Side-chain edits in a minibinder against a Bacillota protein

A phenylalanine projects from a helix of the target, one turn from a glycine and close to strands rich in acidic residues. The target is the large polyvalent protein associated domain-containing protein from Bacillota, or possibly one domain of it.

Target sequence: MLKMLIRMDEKKITEEKTYKLESVYRTLDNLFAKYGLVRMEDASGARVYRDSGNENDFAYFGIITNGLKRQTWFMDNALEWVFYESDDFLDDPNDFDEEDFLKHYREKMAMRA

The binder is a 63-residue minibinder with two helices.

Starting sequence: RRRSAADAARRAALRELFKKYFRLAFDIVDRMEENAGGDDAEETERDIIRLFNMVYRAYRARL

Every structure and binding effect described here is predicted by computation, not measured. Each round makes one edit to the incumbent, the best binder so far, which is replaced only when a variant scores above it.

Round 1. R11L, in binder helix 1, is computed to be unfavorable. Leucine removes a positive charge, but neither the starting design nor the variant can be placed reliably on the target, so contacts offer no explanation.

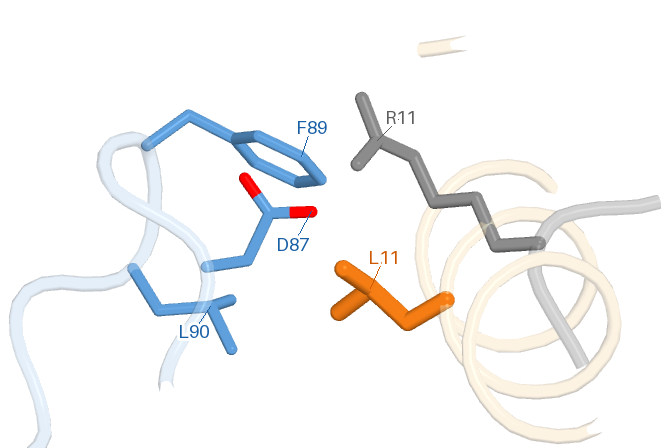
R11L is shown with target D87, F89 and L90, with the old side chain gray, the new one orange and target residues blue. The close-ups each come from a single predicted structure, whose polar contacts are dashed; some don't hold up in repeat predictions, and the text doesn't count them.

Round 2. R15W, also in helix 1, is a predicted gain and enters the incumbent. The previously uncertain complex now has a defined arrangement, in which W15 lies against target strand residues E85, D97 and E98 and hydrogen-bonds to the E98 backbone. The broad, rigid indole probably anchors the helix better than a flexible arginine, even on this acidic surface.

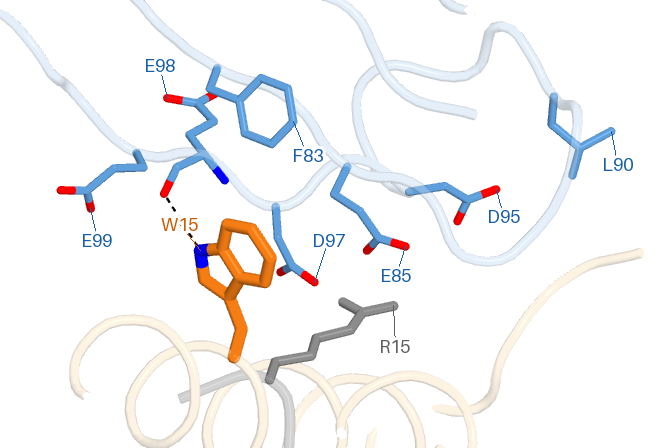
R15W is shown with target residues including E85, D97 and E98.

Round 3. Y56L, in helix 2, scores far below the incumbent. Y56 contacts target L2, F58 and E85 and hydrogen-bonds to E85, whereas the leucine variant has no dependable placement. Ring and hydroxyl disappear together, so their contributions cannot be separated.

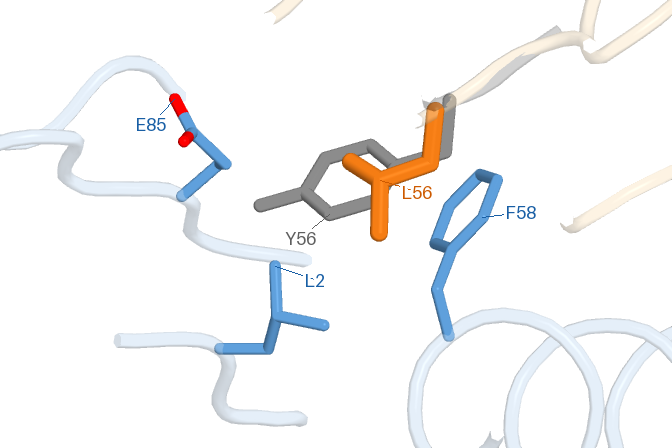
Y56L is shown with target L2, F58 and E85.

Round 4. F52V, one turn earlier, brings a large predicted loss. F52 covers target helix residues F58, A59 and G62, and with valine the binding mode becomes uncertain. Alanine and glycine leave room for a large partner, and valine is probably too short to fill it.

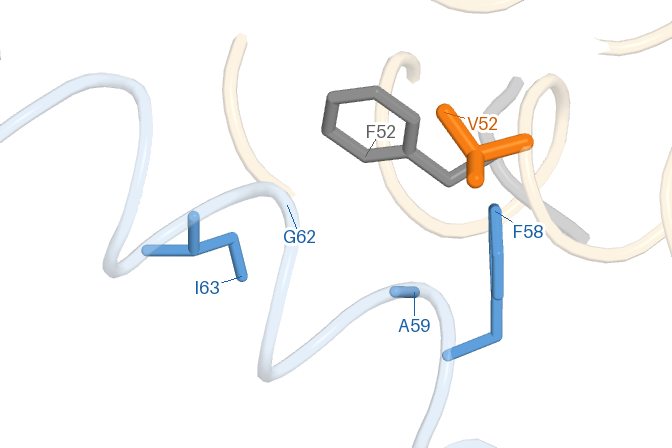
F52V is shown with target F58, A59, G62 and I63.

Round 5. R1H leaves the score essentially unchanged. At the binder's N-terminus, arginine only grazes target L90, and histidine is similarly peripheral to target L90, D92 and D95.

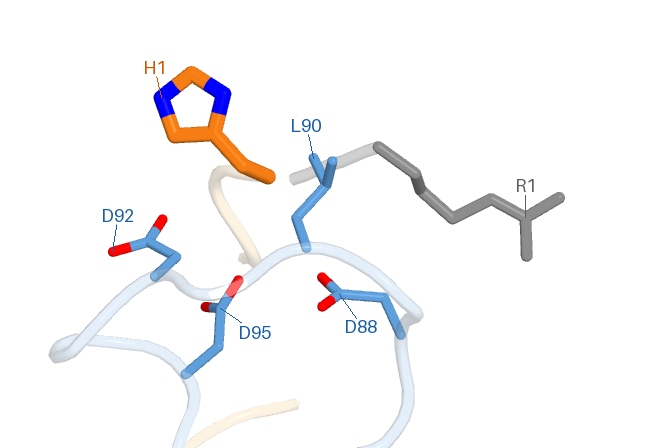
R1H is shown with target L90, D92 and D95, with the old binder laid onto the new pose.

Round 6. A41R, in helix 2, is computed to be neutral. Neither side chain makes lasting contact with the target. Elsewhere, binder R3 stops resting on target D87, at no evident cost.

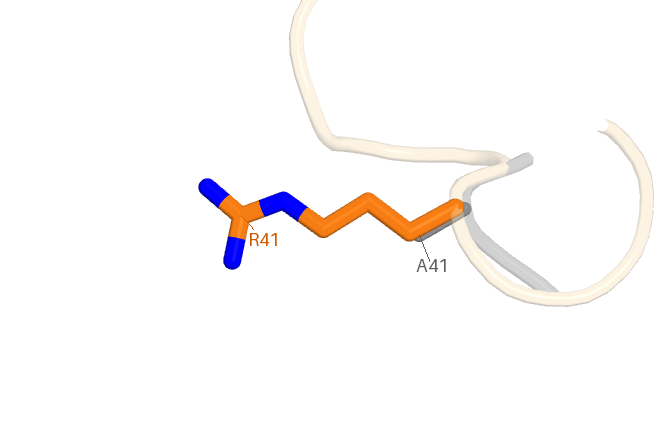
A41R is shown with no target residue near enough to draw.

Round 7. R57Q, in helix 2, scores about level with the incumbent. Arginine brushes target E55, while glutamine finds no regular partner. Binder D30 gains a hydrogen bond to target N66 and binder I49 meets target N56, while binder R3 leaves target D87, with no net effect.

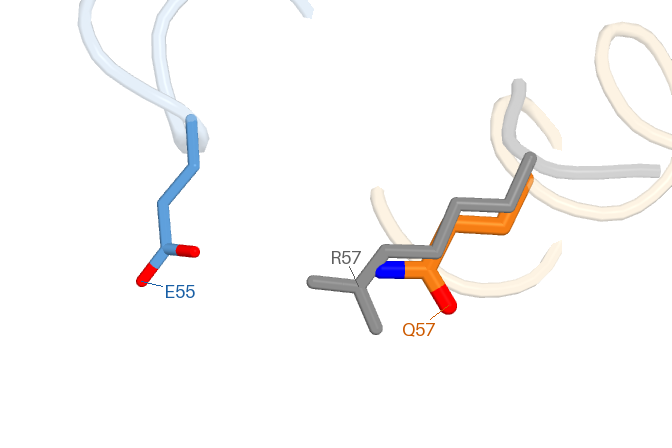
R57Q is shown with target E55.

Round 8. F52I is inferior by the score. The ring's packing against target F58, A59 and G62 again gives way to an unresolved complex. The loss is milder than with the smaller valine, but neither β-branched side chain appears able to stand in for a flat ring.

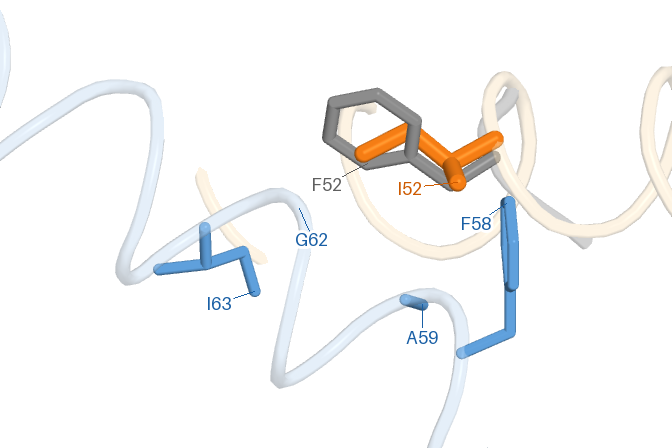
F52I is shown with target F58, A59, G62 and I63.

Round 9. R50D produces no appreciable predicted change. This helix 2 position stays free of the target with either charge. Binder I49 picks up target N56, and binder R3 loses target D87.

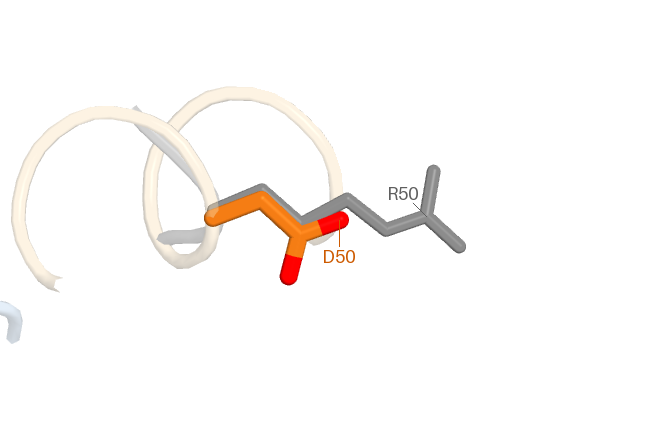
R50D is shown with no target residue within drawing range.

Round 10. R60L, late in helix 2, roughly ties with the incumbent. Arginine forms salt bridges with target E85 and D87, and leucine replaces neither. Binder Y56 also loses its hydrogen bond to E85, and binder R3 its contact with D87. These polar interactions may be worth little because water competes for them.

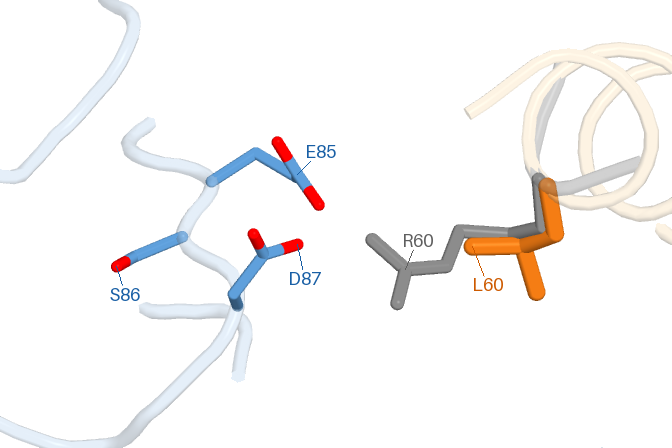
R60L is shown with target E85, S86 and D87.

Round 11. R23Y, in helix 1, yields a large predicted gain and joins W15 in the incumbent. Arginine forms a salt bridge with target E99 and leans on target H104. Tyrosine hydrogen-bonds to E99 and packs against target E99, F101, H104 and Y105, so it plausibly succeeds by joining an aromatic cluster while retaining a polar link. Elsewhere, binder I49 trades target I63 for N56, and binder R3 and R11 lose their packing against target D87.

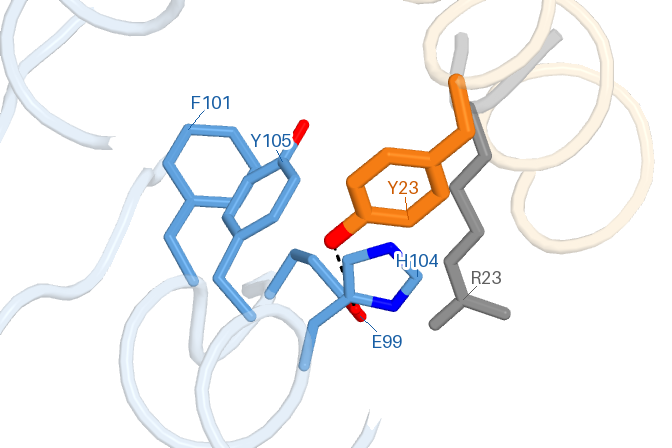
R23Y is shown with target E99, F101, H104 and Y105.

Round 12. Y23I is computed to be strongly unfavorable. Of the tyrosine's target partners only H104 remains, and binder F52 also loses touch with target I63. Hydrophobicity alone seems insufficient without the reach to span this patch.

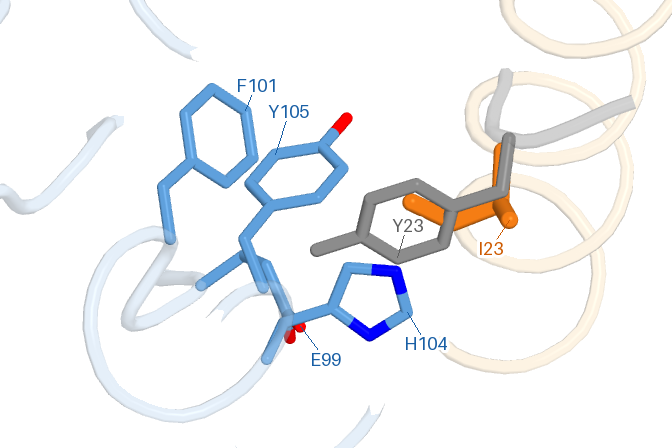
Y23I is shown with target E99, F101, H104 and Y105.

Round 13. E45L, in helix 2, makes no real difference to the score. Glutamate skims target Y35 and I63, and leucine skims only I63, probably burying too little surface to benefit.

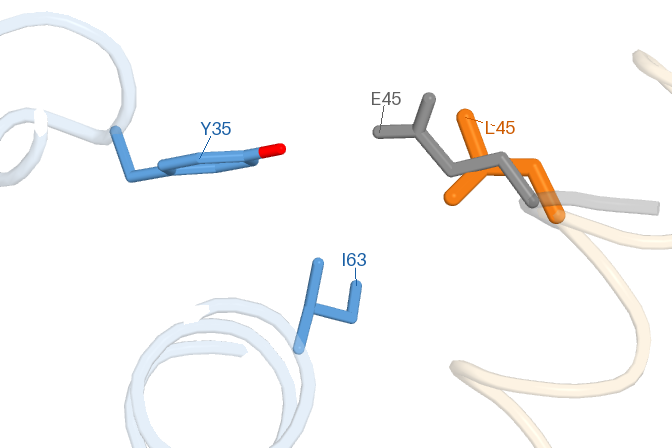
E45L is shown with target Y35 and I63.

Round 14. F26Y, in helix 1, is a predicted loss. Phenylalanine lies along target helix residues G62, T65 and N66, and tyrosine keeps G62 and T65 but gives up N66. The added hydroxyl gains no hydrogen bond to the target and may displace the ring from a close fit.

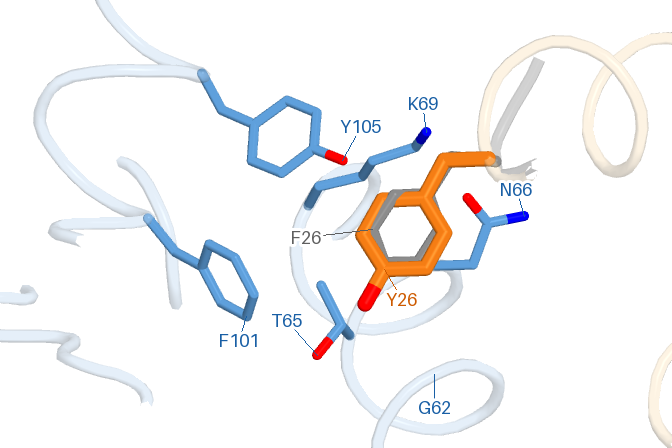
F26Y is shown with target residues including G62, T65 and N66.

Round 15. F22L, in helix 1, scores above the incumbent and is carried forward with W15 and Y23. Both side chains sit against target F58 and F101, so the contacts do not explain the gain. Leucine may simply fit more easily beside those rings.

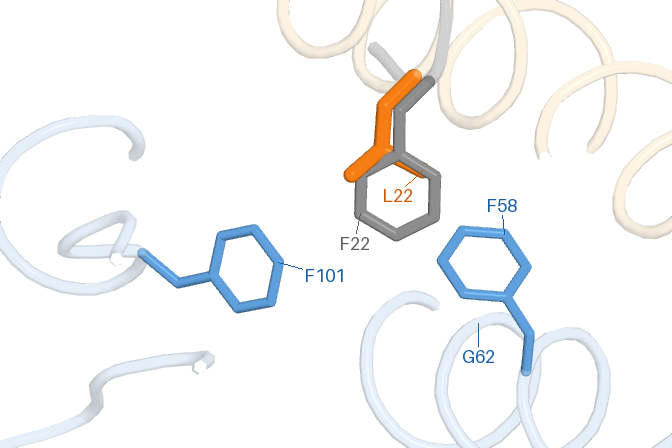
F22L is shown with target F58, G62 and F101.

Round 16. I48K, in helix 2, is neutral by the score. Lysine preserves the contact with target I63, presumably through the hydrocarbon part of its side chain. Binder E33 loses its hydrogen bond to target N66 without apparent penalty.

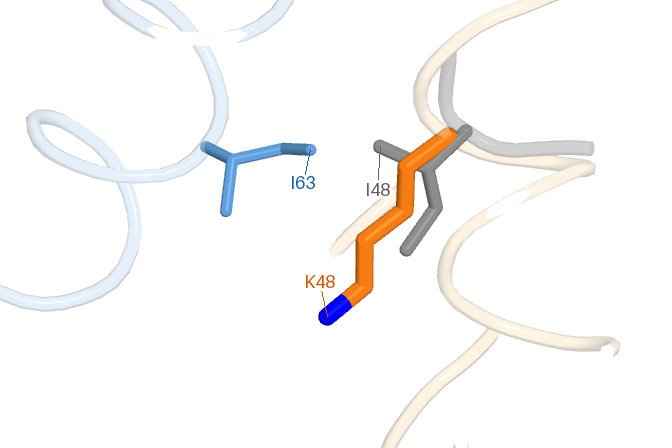
I48K is shown with target I63.

Round 17. Y23M scores far below the incumbent. Methionine still reaches target E99, F101 and H104, but loses target Y105 and the hydrogen bond to E99. The hydrogen bond from binder D30 to target N66 also disappears. Together with arginine and isoleucine, this suggests that neither length nor hydrophobicity substitutes for a ring with a polar tip.

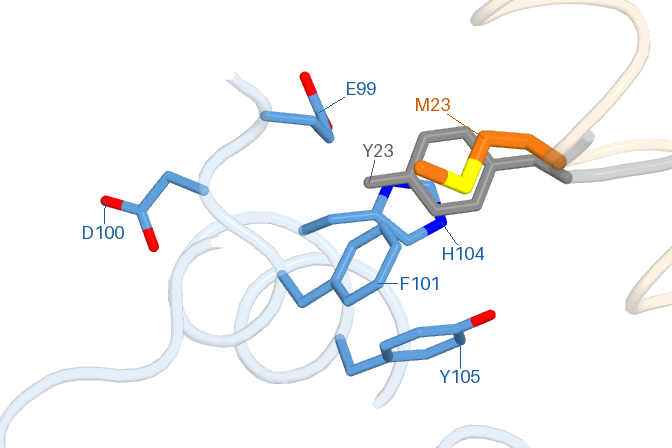
Y23M is shown with target residues including E99, F101, H104 and Y105.

The best design combines R15W, F22L and R23Y. It scores far above the starting design, and its interface is predicted with confidence.

Final sequence: RRRSAADAARRAALWELFKKYLYLAFDIVDRMEENAGGDDAEETERDIIRLFNMVYRAYRARL

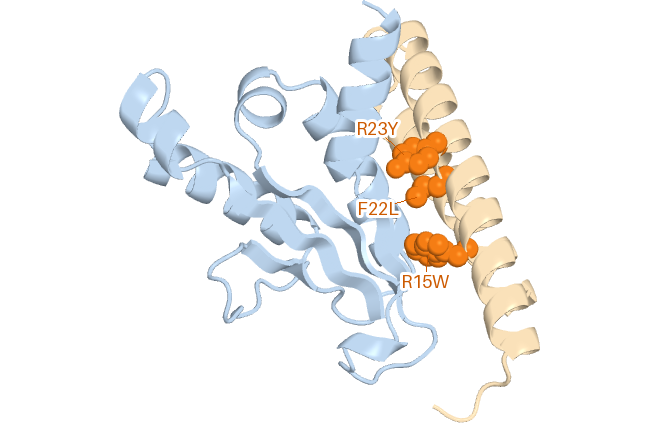
The final complex is shown with the target pale blue, the binder pale orange and side chains that differ from the start as orange spheres.

The predictions favor a binder that surrounds target F58 and the neighboring helix surface with nonpolar side chains of particular shapes. On helix 1, they favor tryptophan at 15 against the target strands and tyrosine at 23 to link target E99 with F101, H104 and Y105. Leucine is preferred to phenylalanine at 22, and phenylalanine to tyrosine at 26. On helix 2, they favor the rings of F52, over target A59 and G62, and Y56, beside target F58 and E85.

Charged pairs border this core in the final model, including binder D27 with target K108, binder D30 with target K69 and R70, and binder E33 with target R70. Their value is untested, and the salt bridges of binder R60 appear dispensable. The edits tried at binder positions 1, 41, 45, 48, 50 and 57 also change little. The predictions argue against aliphatic replacements at 23, 52 and 56, an added hydroxyl at 26, and arginine at 15 or 23, however well its charge seems to match the nearby acidic residues of the target.